Shaping a nanobody against a Salmonella enterica protein

Target, a putative transcriptional regulator from Salmonella enterica: MSEGFRNELEALAAPSREHRRLEAGVMKALLVQLCDGHYLSVAVMEILLGRKAQSIRQNYLKPMVDSKQLKLAFPNKPNSPKQGYTLS

Starting nanobody: QVKLQESGGGLVQPGGSLRLSCASSVPISNAIFIGWYRQAPGKQRELVAGIQSGGITDYADSVKGRFTISRDDAKNTVFLQMNSLTTEDTAVYYCNALVRLRGVVKFYWGQGTQVTVSS

The site is a helical surface spanning target Asn7 to Gln33, interrupted by a loop carrying His19, Arg21, Leu22 and Glu23. Residues are numbered sequentially along each chain, without an antibody numbering scheme. All structures and binding effects here are model predictions, and experiments might show something different. Each mutant is compared with the parent sequence, meaning the best design so far, and every swap is in the binder.

Is there any binding benefit from glycine 50 to leucine, where the CDR2 glycine grazes target His19? None; it is a predicted liability. The mutant has no reliable pose, perhaps because there is little room for a side chain here.

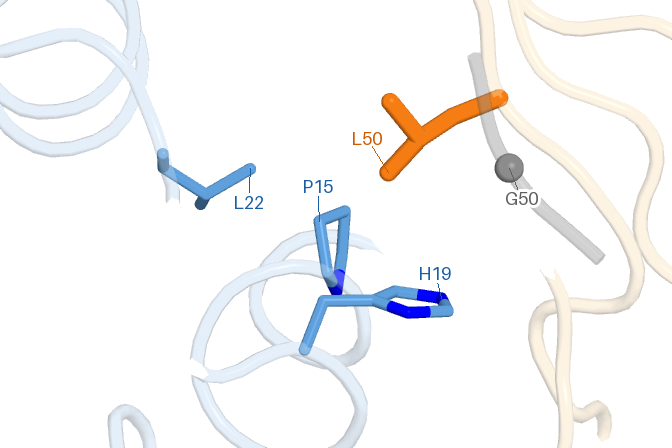
Glycine 50 to leucine near target Pro15, His19 and Leu22, with the old residue in gray, the new in orange and target residues in blue. Throughout, dashed lines are the polar contacts of just the one model drawn; a bond that most other predictions lack is treated as absent in the text.

Binder Asp58, in CDR2, rests against target His19. Is aspartate 58 to glutamate worth making? Probably not; binding is predicted to fall. No convincing complex emerges. The charge is unchanged, so the longer reach may be the trouble.

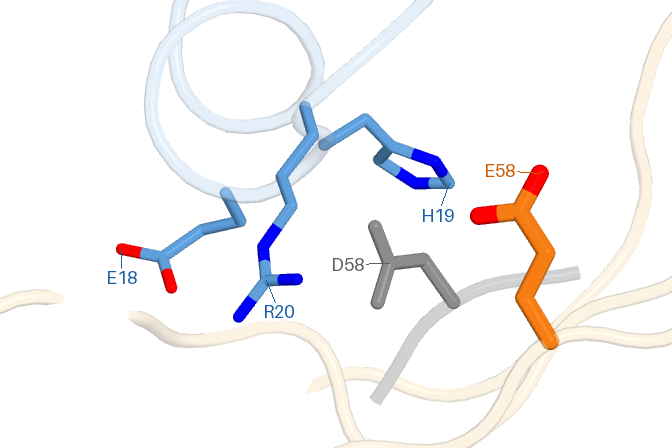
Aspartate 58 to glutamate near target Glu18, His19 and Arg20.

Binder Ile32, in CDR1, skims target Gly25, Val26 and Ala29, while Phe107, in CDR3, lies against target Leu12 and Leu30. Are isoleucine 32 to leucine and phenylalanine 107 to leucine together harmful or helpful? Helpful, by prediction, and both are carried forward. Leu32 settles against Val26 and Ala29, while Leu107 only brushes target Ala11 and Leu12. Binder Tyr37 moves its hydrogen bond from the Ala11 backbone to target Glu18. The helices may fit more comfortably, though this mutant cannot divide the credit.

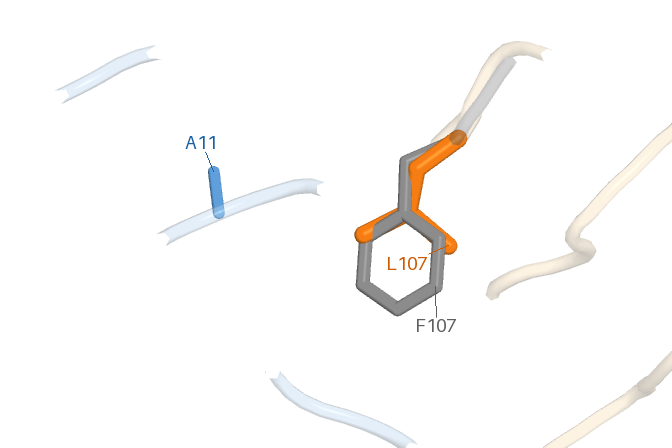
Phenylalanine 107 to leucine near target Ala11, with the old binder overlaid on the new pose.

Does binding gain from aspartate 58 to phenylalanine, with the aspartate now only brushing target His19 and Arg20? No, a large loss is predicted. Without a dependable pose, the cause is unclear, though the ring may not fit this parent's arrangement.

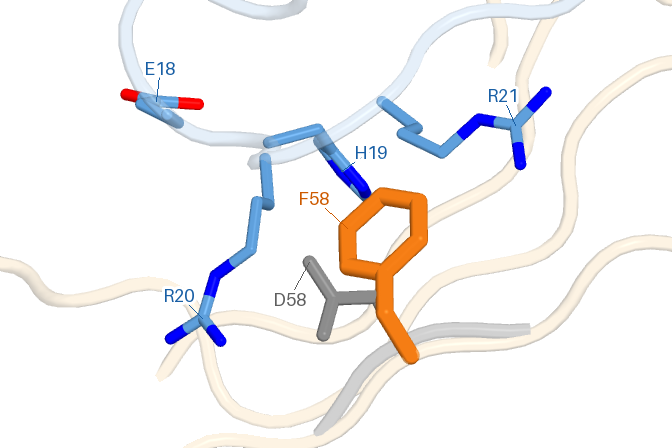
Aspartate 58 to phenylalanine near target Glu18, His19, Arg20 and Arg21, overlaid on the earlier pose.

Binder Val105, in CDR3, touches target Gln33 and hydrogen-bonds to it through its backbone, while Asp58 sits lightly against the target loop. Is it worth combining aspartate 58 to asparagine with valine 105 to asparagine? Probably not; predicted binding falls sharply. The mutant cannot be placed with confidence. It gives up both a charge and a nonpolar side chain, and either could matter.

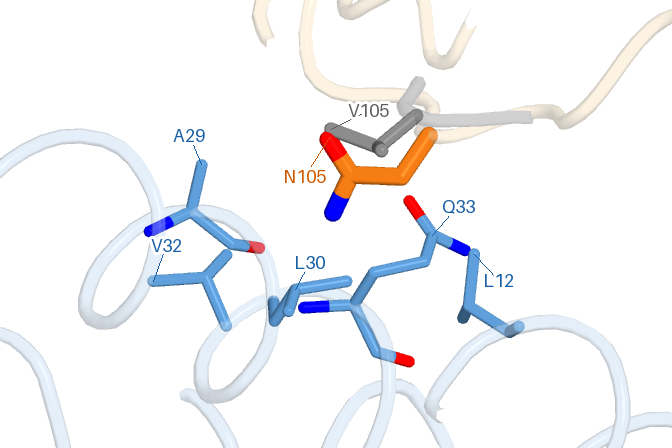
Valine 105 to asparagine near target Leu12, Ala29, Leu30, Val32 and Gln33, overlaid on the earlier pose.

Binder Phe33, in CDR1, lies against target Pro15 and His19. Is phenylalanine 33 to tyrosine harmful or helpful to the complex? Very helpful in the model, and it joins the parent sequence. Tyr33 keeps both contacts, reaches target Val26 and hydrogen-bonds to His19. The pose shifts, returning binder Tyr37 to the target Ala11 backbone. The hydroxyl likely gives the histidine a polar partner while the ring retains its nonpolar packing.

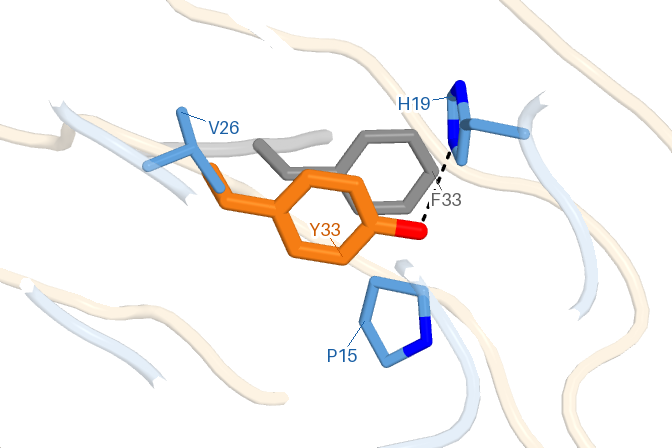
Phenylalanine 33 to tyrosine beside target Pro15, His19 and Val26.

Any benefit from leucine 32 to tyrosine, where the leucine now just skims target Gly25, Val26 and Ala29? None; it is a large predicted liability. Tyr32 rests on Ala29, but binder Tyr33 loses Val26 and binder Leu47 loses target Pro15. Although new contacts form elsewhere, the bulky ring may unsettle its neighbor.

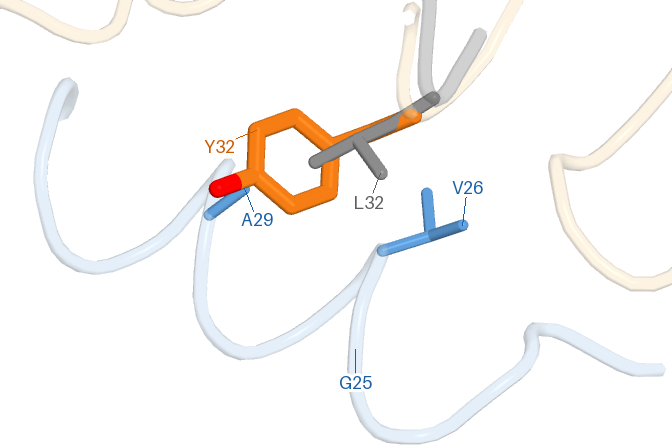
Leucine 32 to tyrosine beside target Gly25, Val26 and Ala29.

Binder Leu98, in CDR3, meets target Leu30. Is leucine 98 to phenylalanine worthwhile? Probably not; weaker binding is expected. The ring covers target Val26, Ala29 and Leu30, yet the hydrogen bonds from binder Tyr37 and Val105 disappear. A larger side chain may gain local contact at the expense of the wider fit.

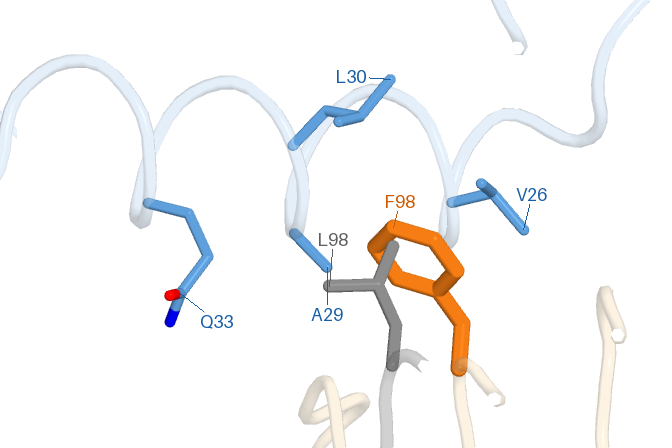
Leucine 98 to phenylalanine near target Val26, Ala29, Leu30 and Gln33.

The backbone of binder Gly54, in CDR2, hydrogen-bonds to target Glu23. Does glycine 54 to asparagine harm or help? It is predicted to harm. Asn54 touches and hydrogen-bonds to Glu23, but binder Gln52 stops packing against that residue. Glycine's small size and flexibility may let this turn approach more closely.

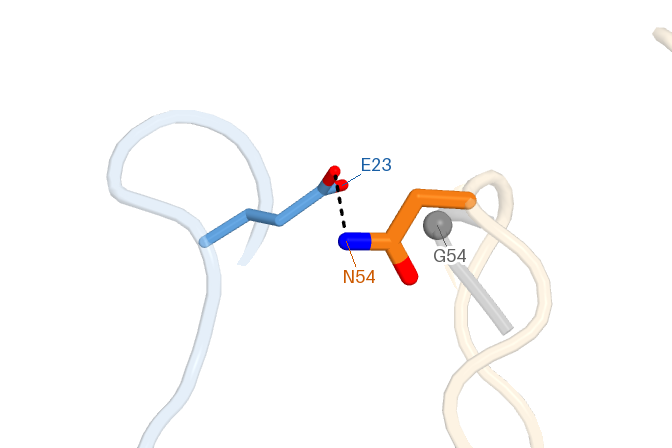
Glycine 54 to asparagine beside target Glu23.

Binder Tyr33 spans target Pro15, His19 and Val26, with a hydrogen bond to His19. Is there any benefit from tyrosine 33 to glutamate? None; a severe loss is predicted. No trustworthy pose is found. Glutamate probably suffers from lacking the ring and bringing a charge to a partly nonpolar patch.

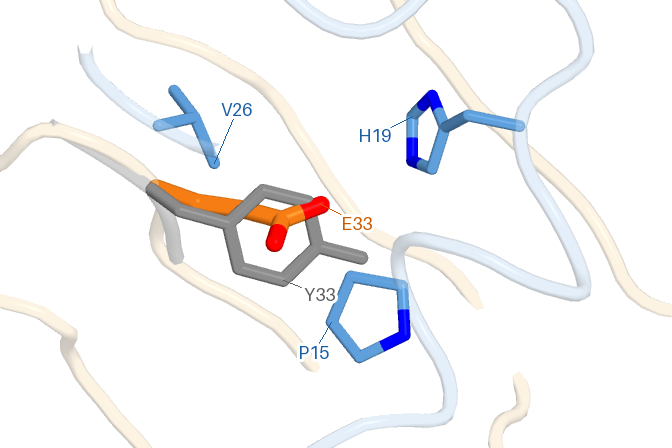
Tyrosine 33 to glutamate near target Pro15, His19 and Val26, overlaid on the earlier pose.

Is tyrosine 33 to histidine worth trying at that same three-residue patch? Probably not; computed binding weakens. His33 retains target Pro15 and the His19 hydrogen bond but misses Val26. This suggests that tyrosine's size matters along with its ability to hydrogen-bond.

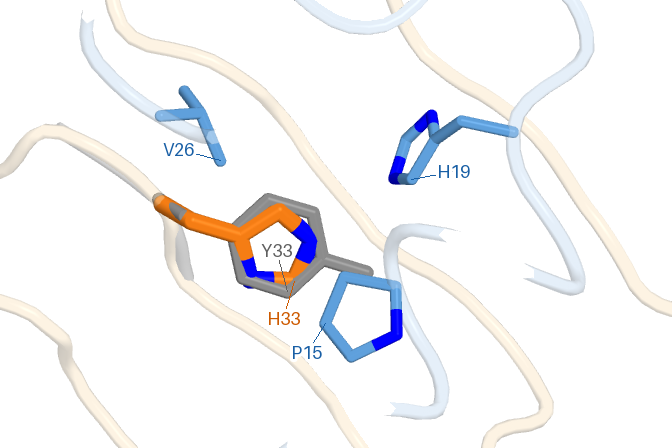
Tyrosine 33 to histidine near target Pro15, His19 and Val26.

Binder Ser53, in CDR2, hydrogen-bonds to target Glu23. Is serine 53 to isoleucine harmful or helpful? Neither; the prediction is roughly neutral, and serine stays. Ile53 merely grazes Glu23 and target Val26. The lost bond appears dispensable, or is offset as binder Leu98 and Val105 pick up target Ala29 and Gln33, respectively.

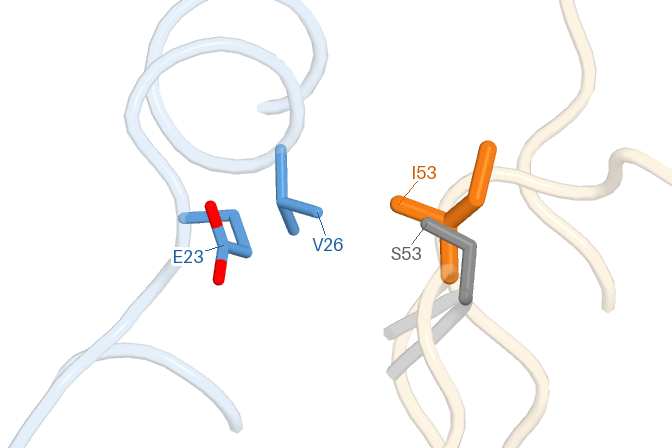
Serine 53 to isoleucine near target Glu23 and Val26.

Does glycine 50 to histidine offer any benefit where the glycine lightly meets target His19? None; predicted binding is much weaker. As with leucine, no reliable pose forms. Two chemically different side chains faring poorly points toward a shortage of space.

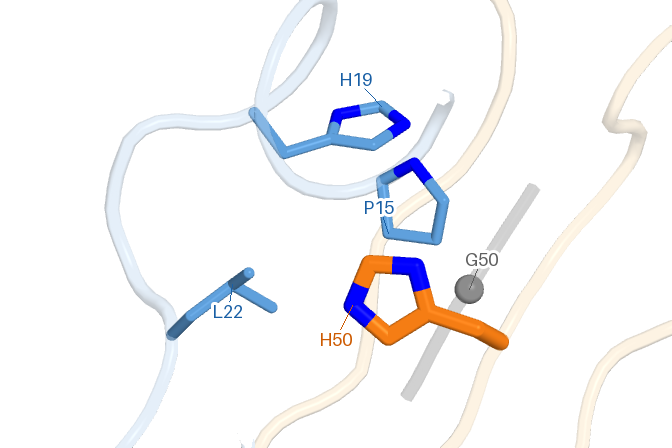
Glycine 50 to histidine near target Pro15, His19 and Leu22.

Is leucine 98 to methionine worth making, given the leucine's contact with target Leu30? Probably not; binding is expected to drop. Met98 touches target Val26 and Leu30, while binder Trp109 loses target Ala11. As with phenylalanine, extra reach comes with a loss elsewhere, suggesting that leucine's compact shape fits better.

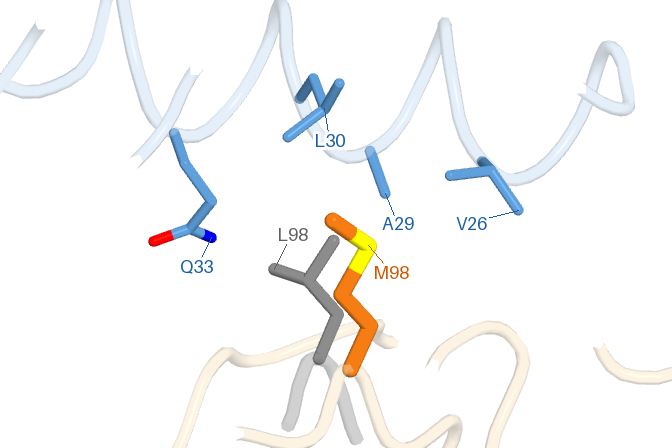
Leucine 98 to methionine near target Val26, Ala29, Leu30 and Gln33.

Binder Thr57, in CDR2, has only slight contact with target His19. Is threonine 57 to leucine harmful or helpful? Helpful in the model, so it enters the parent sequence. Leu57 makes no consistent target contact. Binder Tyr37 and Leu47 trade contacts at target Ala11 and Ala14 for ones at Glu18 and His19. The effect may be indirect, and the contacts do not settle why.

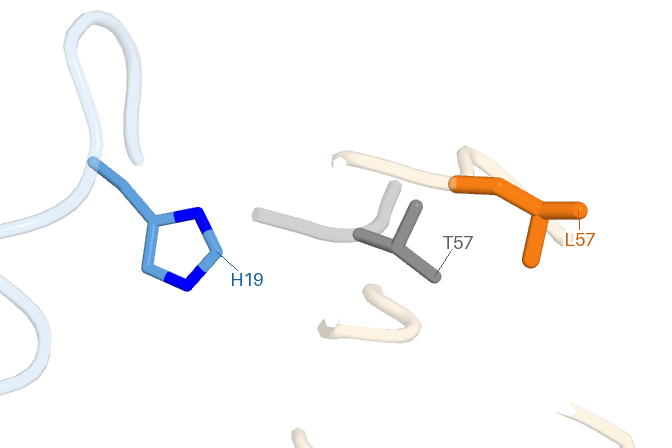
Threonine 57 to leucine near target His19.

Binder Asp58 now both touches and hydrogen-bonds to target His19. Any benefit from aspartate 58 to asparagine alone? None; it is a major predicted liability. Asn58 keeps the contact but loses the bond, plausibly with nothing to compensate. This swap could therefore account for the earlier double asparagine result, though the parent differs.

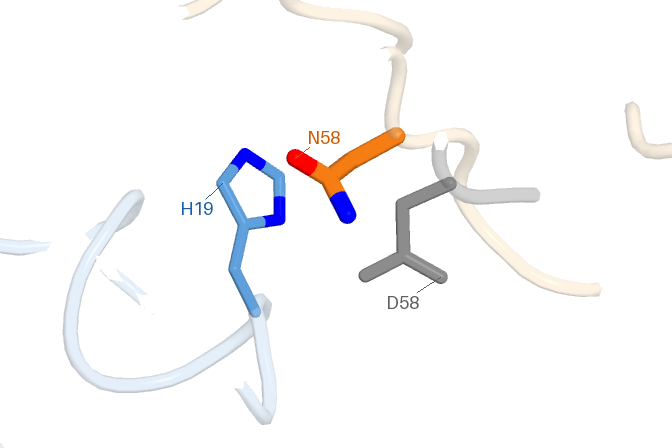
Aspartate 58 to asparagine beside target His19.

Binder Val105 rests on target Ala29, with its backbone bonded to target Gln33. Is valine 105 to threonine worth it? Not for binding; little change is expected, and valine stays. The similarly shaped threonine keeps Ala29 but loses the hydrogen bond, which suggests that this bond is not essential.

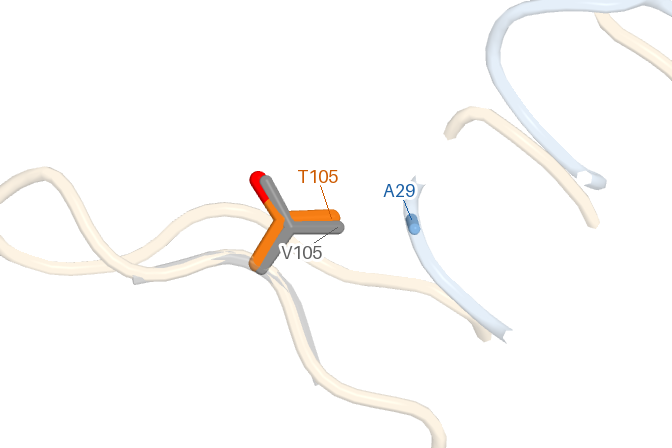
Valine 105 to threonine beside target Ala29.

Binder Leu107 now contacts target Leu12 and Pro15, and its backbone bonds to target Gln33. Is leucine 107 to phenylalanine, restoring the original residue, harmful or helpful? Very harmful, by prediction. Phe107 touches Leu12, Leu30 and Gln33 on the target but gives up Pro15 and the hydrogen bond, and binder Tyr37 and Leu47 lose interactions with target Glu18. The ring may be too bulky between the helices. Tested alone, this reversal supports a role for Leu107 in the earlier paired gain.

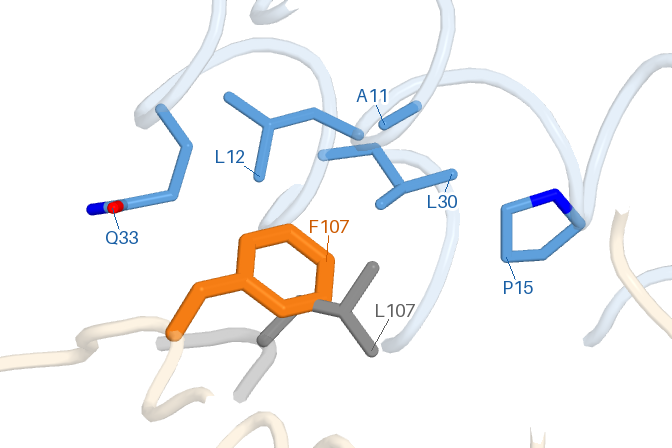
Leucine 107 to phenylalanine near target Ala11, Leu12, Pro15, Leu30 and Gln33.

Is there any benefit from aspartate 58 to phenylalanine in the current parent sequence, where the aspartate touches and bonds to target His19? Yes, a predicted benefit, and the swap is kept. Phe58 lies against target Glu18 and His19. Binder Tyr37 returns to the target Ala11 backbone, and binder Gln44 gains a hydrogen bond to target Asn7. Ring packing may repay the lost His19 bond as asparagine could not. The same swap fared far worse before Tyr33 and Leu57 arrived, so one or both probably make the difference.

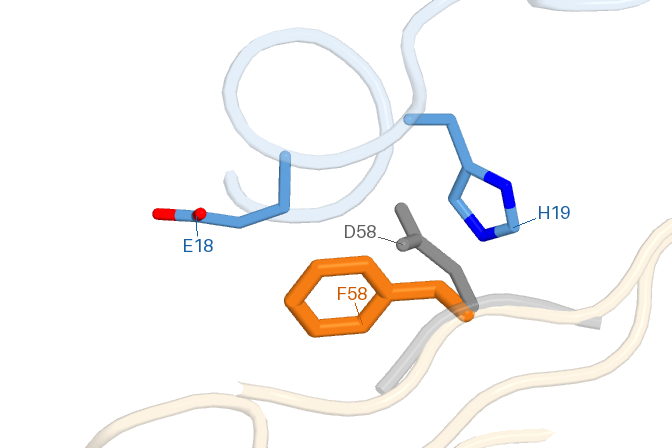
Aspartate 58 to phenylalanine beside target Glu18 and His19, with the old binder overlaid on the new pose.

The best design overall carries Leu32, Tyr33, Leu57, Phe58 and Leu107. It has a confidently modelled interface and is predicted to bind far better than the starting nanobody.

Final sequence: QVKLQESGGGLVQPGGSLRLSCASSVPISNALYIGWYRQAPGKQRELVAGIQSGGILFYADSVKGRFTISRDDAKNTVFLQMNSLTTEDTAVYYCNALVRLRGVVKLYWGQGTQVTVSS

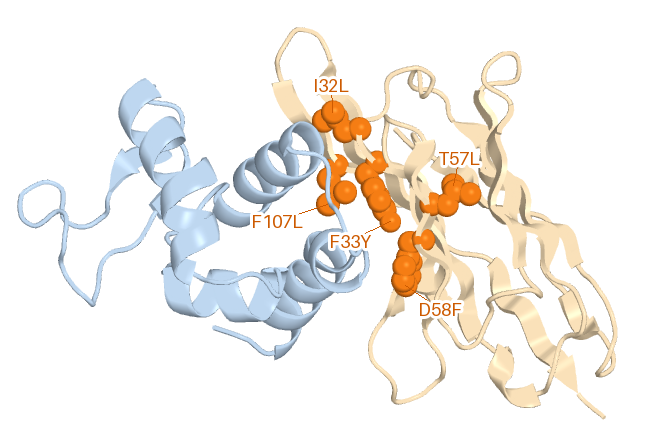
The whole final complex, with the target pale blue, the binder pale orange and side chains that differ from the start as orange spheres.

Against this target, the predictions favor surrounding its His19 with well-fitted partners. Binder position 33 does best with tyrosine, whose ring spans target Pro15 and Val26 while its hydroxyl can bond to the histidine. Binder Gln52, never varied, also bonds to His19 and to the target backbone at Arg21 and Glu23. Phenylalanine is favored at binder position 58, but only in the design already holding Tyr33 and Leu57.

Along the target helices, the predictions favor medium-sized nonpolar side chains: leucine at binder position 32, at 98 against target Ala29 and Leu30, and at 107 against target Leu12. Binder framework residues Tyr37, Gln44, Leu47 and Trp109 cover the stretch from target Asn7 to Glu18, though none was swapped. Binder position 53 tolerates isoleucine, and 105 tolerates threonine.

The predictions argue for keeping glycine at binder positions 50 and 54, and for avoiding aromatic rings at 32, 98 and 107, methionine at 98, glutamate or histidine at 33, and glutamate or asparagine at 58.